Q: What is the target?

A: It is a DUF4377 domain-containing protein from Chryseobacterium, or possibly one domain of it.

Q: Here is the target sequence: MKHLNIVLLVLLCLSFSQVKSQQNMFLTSDKPAKCQNIKTGKFVRIDAPIDEWVMVVQDNVQTEYYNNGKDYVKSRLDFVDDCSYKVTIIAKSNEDYPVKLGEVMVNRILETDRNFIKLTSEYNNKTSEFILSKVVEEPQ

And here is the starting design, a 68-residue minibinder: MIEELLDELRKAKDQVEVFAAAMQIRDEVEESGDEELKKYAIKEIKKIAKKSNPSFRFLKKQFILQLQ

Co-folded model of the target and the binder:
């Protein structure tokens, strides 16, 4: 697989099942898509170990945690419509993170299926597709 | 058919394979409308999840919650 530094979009090291996978995953998508599900909560990628990447969204700020939770990138979210939003990097814990403060990504939610969210992220004319799982816990 | 999908879930080598197999199981069970098949699928996914690493187990549990 290529670990092209697609910049990510999200963290680092990418998955590359980005093409065509759409047609086999969400047979019973929500109609309409529940795009508000991205606005708060805790999320993991379905293609990365849960200890390698976790995202928390609160108050229009997303924080991606990586490196076993030791590092983070914070971004402000600005919605341009219900299902599309800009992600602007506003802080990073590690200066080696390749994206600079102030850089902007454009995210679009394509489909939702319950707590699963399929979205694209575009940066520098490169687009990547992800499926996130919003973390749902049993009541204690 | 559900047994073939359960075998795919048991054999899955990465999270995408876990996700794909579990999605197919969920969709087939829900399409069937068969409550006994649903109970069986939940039971079998729980057994598979118990033996799984934390990341695979997390994904399998999401589907158990959705089926319930």

Where do they meet?

A: The binder's second and fourth helices lie across strands and loops of the target. The site has a hydrophobic patch, including target M25, F26, I46, F116 and I131, alongside the polar stretch D113, R114 and N115. Every structure and effect on binding described here is computed, not measured.

Q: With the start as the working design, how would binding shift if it took on the swap F19W?

A: It would likely weaken sharply. Binder F19, on helix 2, nestles against target M25, F26, I46, F116 and I131, while the tryptophan variant has no reliable predicted placement. The larger ring may not fit this patch.

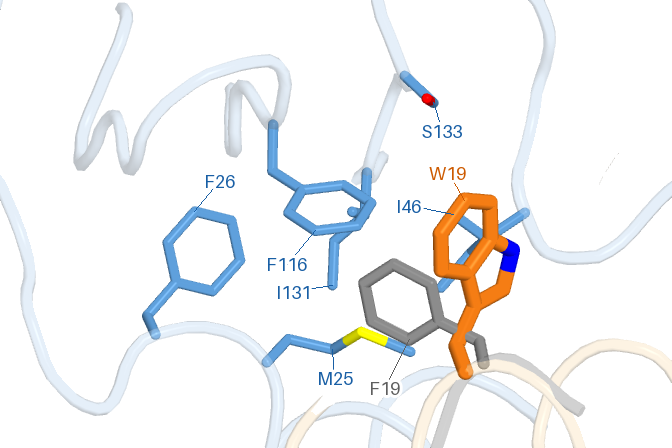
F19W is shown near target M25, F26, I46 and F116, with the old side chain gray, the new one orange and target residues blue. Throughout, dashed lines are the polar contacts of just the one model drawn; only those that persist from model to model count as bonds in the text.

Q: After F58R, how well does this binder bind?

A: Probably far less well. On helix 4, binder F58 rests against target V44, I50 and V135, whereas arginine only grazes I50 and D51. Binder Q15 also loses its hold on target A48. A charged group seems a poor match for this nonpolar surface.

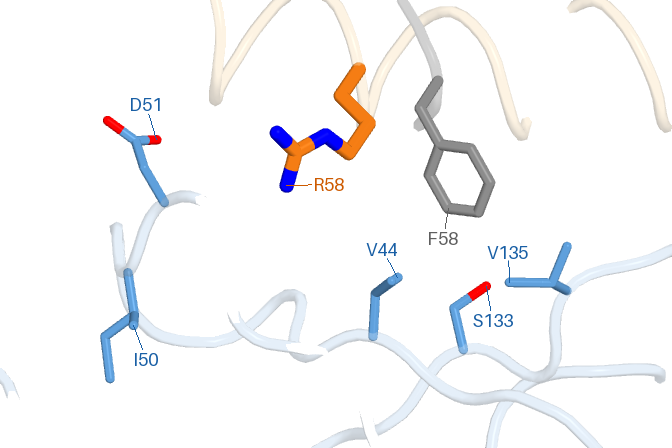
F58R is shown with target V44, I50, D51 and V135.

Q: Does combining Q66E and Q68L damage binding?

A: It does; predicted binding suffers badly. Binder Q66, on helix 4, hydrogen-bonds to target N115 and lies against R114 and F116, while the binder's terminal Q68 has no lasting contact. The variant cannot be placed with confidence. Losing the amide may matter, but the swaps are not separated.

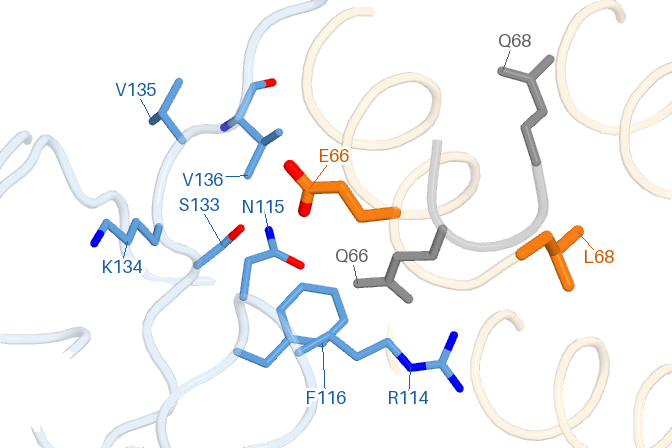
Q66E and Q68L are laid onto the earlier design's pose, with target R114, N115 and F116.

Q: If the working design acquires F19Y and L65I, which direction would binding move?

A: Steeply downward, most likely. Binder F19 sits on the hydrophobic patch and L65, on helix 4, touches target E138, but the variant has no dependable pose. Burying a tyrosine hydroxyl could be costly, though neither swap can be blamed alone.

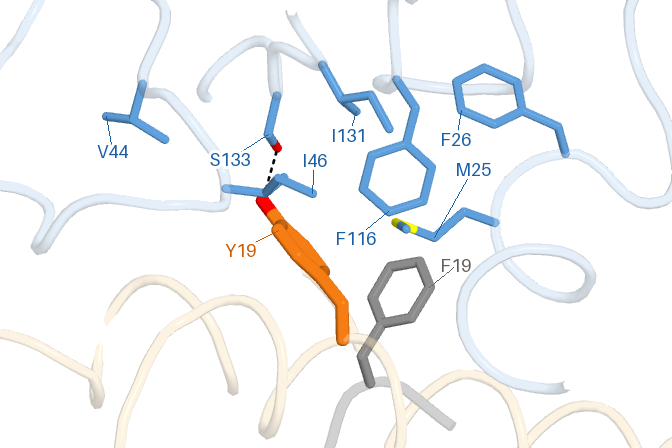
F19Y is shown among target M25, F26, I46, F116 and I131.

Q: Imagine a variant differing only by Q15T and S55T. How would its affinity compare?

A: Its predicted affinity is much lower. Binder Q15, on helix 2, hydrogen-bonds to the target backbone at I46 and A48, and binder S55, on helix 4, does so at I50. Both threonines merely brush that loop. They remain polar, but may lack the reach or orientation for these bonds.

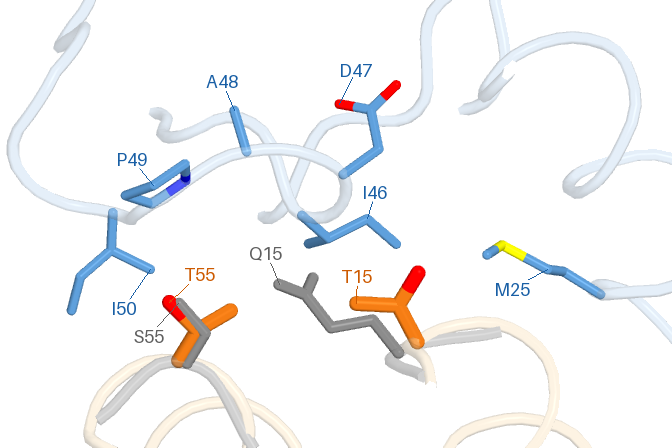
Q15T and S55T are shown near target I46, A48 and I50, with the old binder laid onto the new pose.

Q: How would binding shift with F58D?

A: It would likely weaken greatly. The ring that covers target V44, I50 and V135 is gone, and no trustworthy pose emerges. Together with the arginine result, this suggests that the spot disfavors charge of either sign.

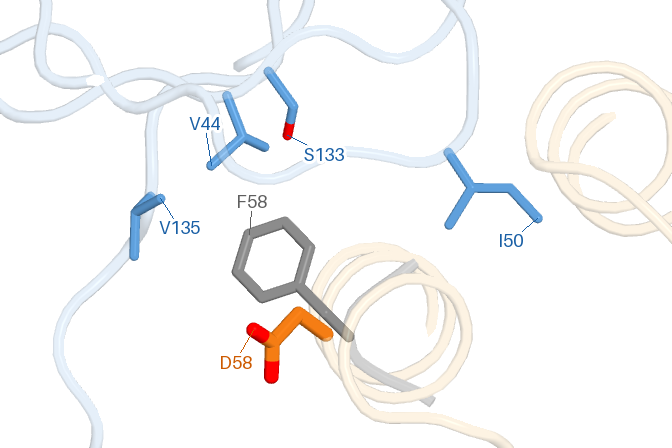
F58D is shown with target V44, I50 and V135.

Q: After E30V, how well does it bind?

A: Probably much less well. Binder E30, on helix 2, forms a salt bridge with target R114. Valine cannot pair with that positive charge, which plausibly explains why the variant finds no convincing position on the target.

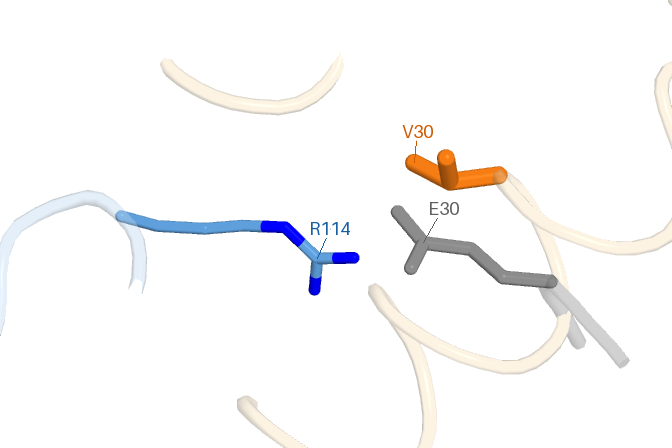
E30V is shown beside target R114.

Q: Does L59M damage binding?

A: It does, severely, in the prediction. Binder L59, on helix 4, leans on target I46, but methionine keeps no steady contact. Binder F19 also loses target I131, and binder Q62 loses its hydrogen bond to target N115. Branched leucine may brace the interface better than a flexible chain does.

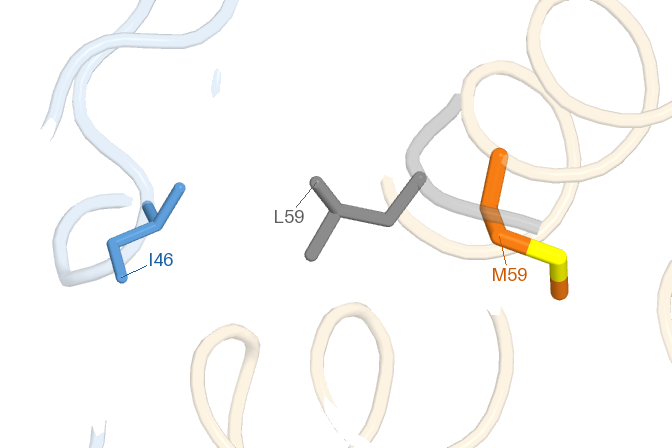
L59M is shown beside target I46.

Q: Suppose the working design acquires F19L and F63M. Which way would binding move?

A: Far downward, most likely. Binder L19 keeps target M25, I46 and F116 but no longer reaches F26 or I131. On helix 4, binder M63 touches target F116 as the phenylalanine does. Thinner coverage of the patch is a plausible cause, although each swap's share is unknown.

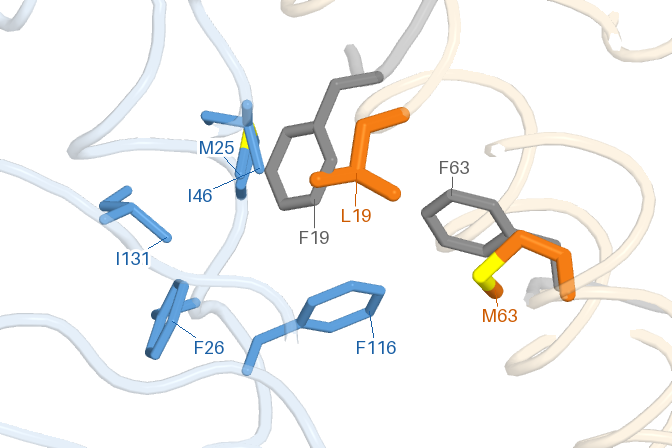
F19L and F63M are shown with target M25, F26, I46, F116 and I131.

Q: Picture a variant with only S55A. How would its affinity compare?

A: It is expected to be far lower. Alanine lacks the hydroxyl that bonds to the backbone of target I50, and the binder's placement becomes uncertain. That small polar contact may help fix helix 4 against the target loop.

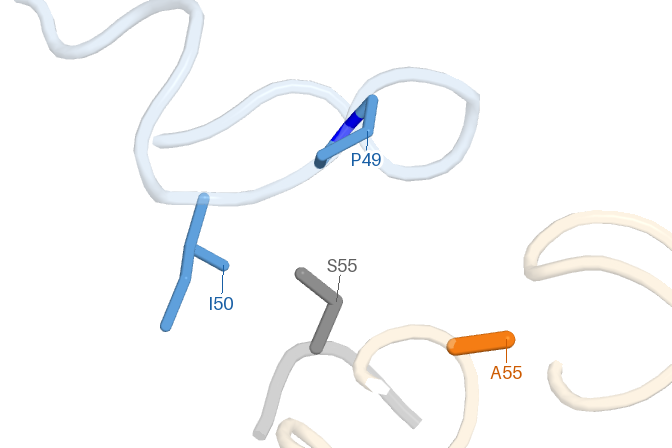
S55A is laid onto the earlier design's pose, beside target P49 and I50.

Q: How would binding shift if the binder took on Q66G?

A: It would likely weaken a great deal. Glycine gives up the hydrogen bond to target N115 and the contact with F116, and scarcely reaches R114. Binder Q62 gains target V135 and V136 but also loses its bond to N115. Glycine may loosen the helix as well.

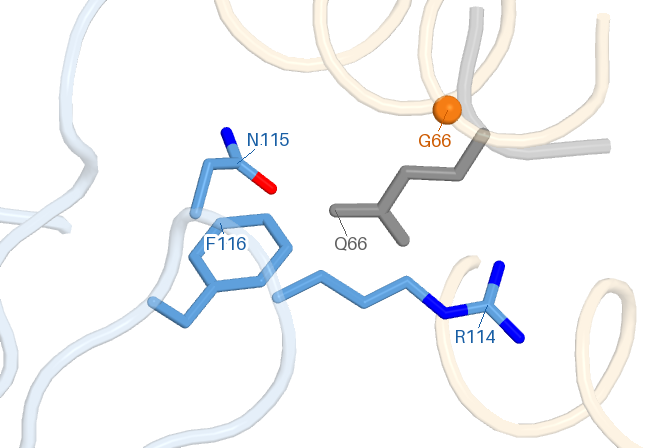
Q66G is shown with target R114, N115 and F116.

Q: After A20R, how well does the binder bind?

A: Probably better than before, so this variant replaces the start as the working design. Binder A20, on helix 2, has no steady contact, whereas arginine lies against target M25. Its long side chain seems to extend the packing, with no salt bridge apparent.

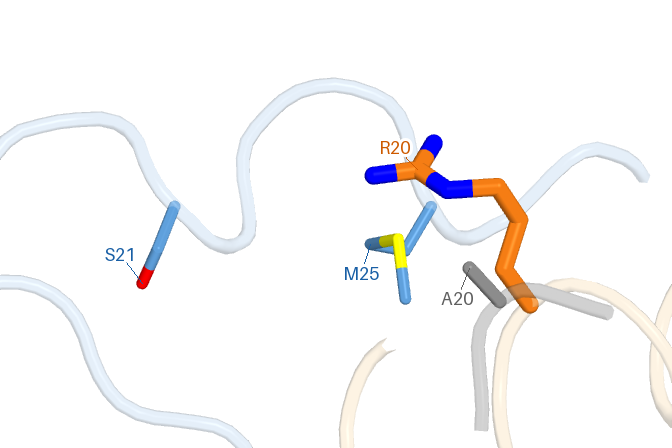
A20R is shown with target S21 and M25.

Q: Does pairing R20Y with P54M damage binding?

A: It does; modelled binding suffers heavily, and R20 stays. Tyrosine trades target M25 for contact with N24 and backbone hydrogen bonds to Q23 and N24. On helix 4, binder P54 only skims target I50, while methionine settles against I50 and D51. However, binder Q15 loses packing with target A48, and binder Q62 with target F116. These mixed changes don't readily explain so large a drop.

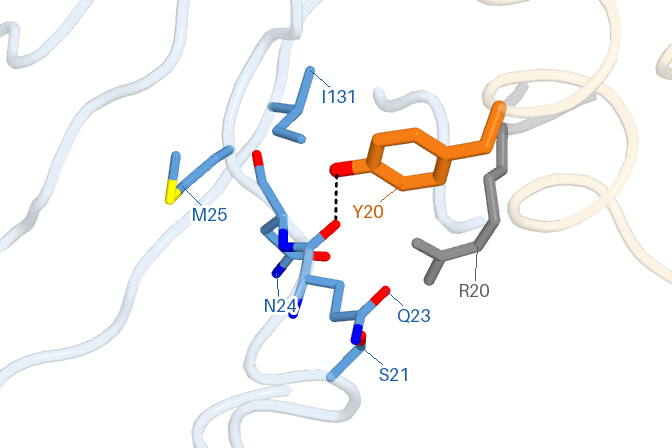
R20Y is shown with target Q23, N24 and M25.

Q: If the working design acquires F58L and L65I, which direction would binding move?

A: Upward, most likely, and both swaps are carried forward. Binder L58 keeps target V44 and V135 while releasing I50. Binder I65 reaches target V136 and E137 as well as E138. New backbone hydrogen bonds link binder Q15 to target R45 and binder Q62 to target V136, though binder D27 loses a bond to target T28. Helix 4 may sit more snugly, but neither swap earns the credit alone.

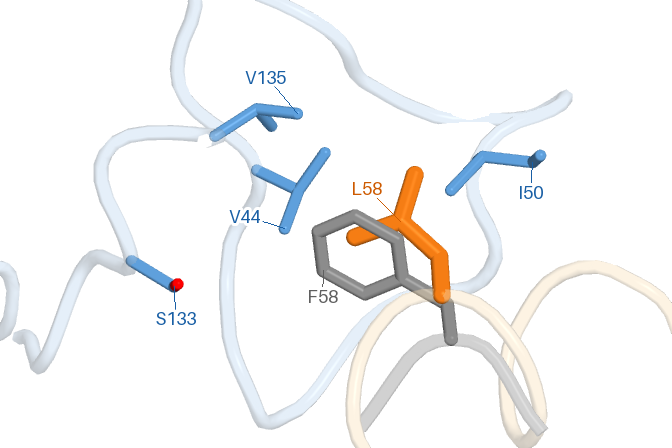
F58L is shown with target V44, I50 and V135.

Q: Imagine adding just Q15L and V16I. How would affinity compare?

A: It is predicted to be comparable, and the working design stays as it is. Leucine replaces hydrogen bonds to the backbone of target R45, I46 and A48 with packing against I46, D47 and A48. Next door, binder I16 keeps target D47, loses S21 and forms a backbone-to-backbone hydrogen bond with I46. Gains and losses may cancel.

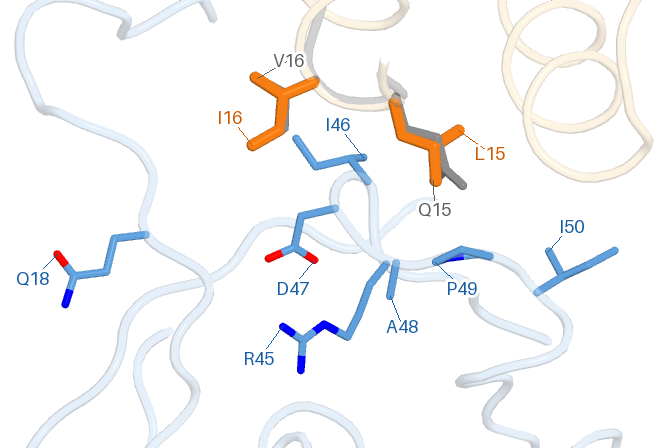
Q15L and V16I are shown with target R45, I46, D47 and A48.

Q: How would binding shift with R20S and Q66Y?

A: It would likely weaken drastically. In the working design, binder R20 touches target M25 and bonds to the backbone of S21, while binder Q66 bonds to target N115. The variant has no reliable pose. Serine may be too short or tyrosine too bulky, or both.

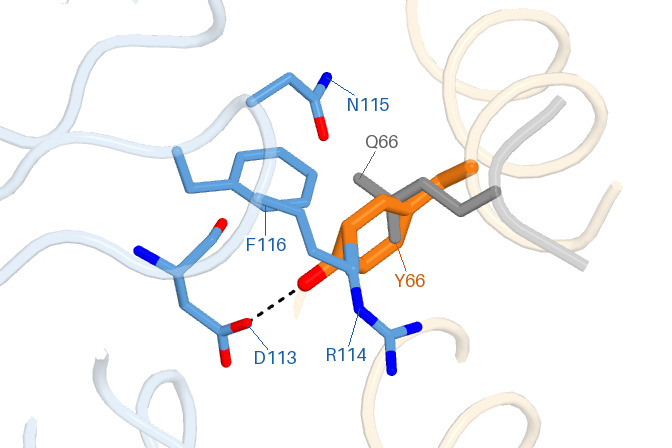
Q66Y is shown with target D113, R114, N115 and F116.

Q: Which design comes out best overall?

A: The one carrying A20R, F58L and L65I, which has a confidently modelled interface and is predicted to bind far better than the start. Its sequence is: MIEELLDELRKAKDQVEVFRAAMQIRDEVEESGDEELKKYAIKEIKKIAKKSNPSFRLLKKQFIIQLQ

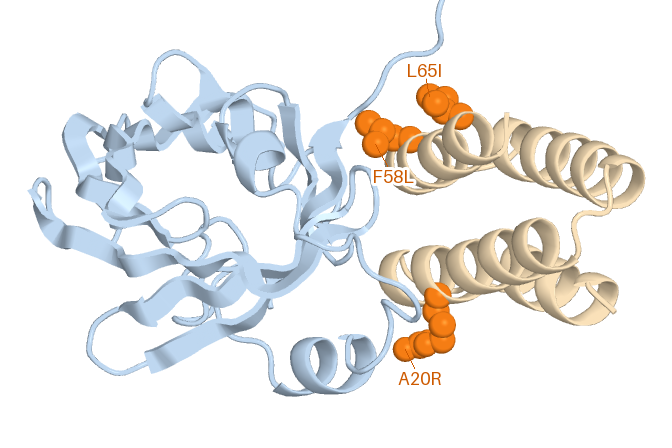
The whole final complex shows the target in pale blue and the binder in pale orange, with the A20R, F58L and L65I side chains as orange spheres.

Q: What does this target want from a binder?

A: The predictions favor a closely fitted hydrophobic center, with binder F19, M23 and F63 covering the patch around target F116. Shape appears to matter, since phenylalanine is favored at binder position 19 and leucine over methionine at 59. Position 58 suits a nonpolar side chain, with leucine doing well alongside isoleucine at 65, and position 20 benefits from arginine's reach.

Around that center, they favor keeping the polar links: binder E30 to target R114, binder S55 to the backbone of target I50, and binder Q66 to target N115. Binder R26 pairs with target D113 and binder Q62 bonds to target N115, though no variant tests them. Binder positions 15 and 16 tolerate leucine and isoleucine together. The predictions argue against a larger ring at 19, charge at 58, and stripping the polar groups from 30, 55 or 66.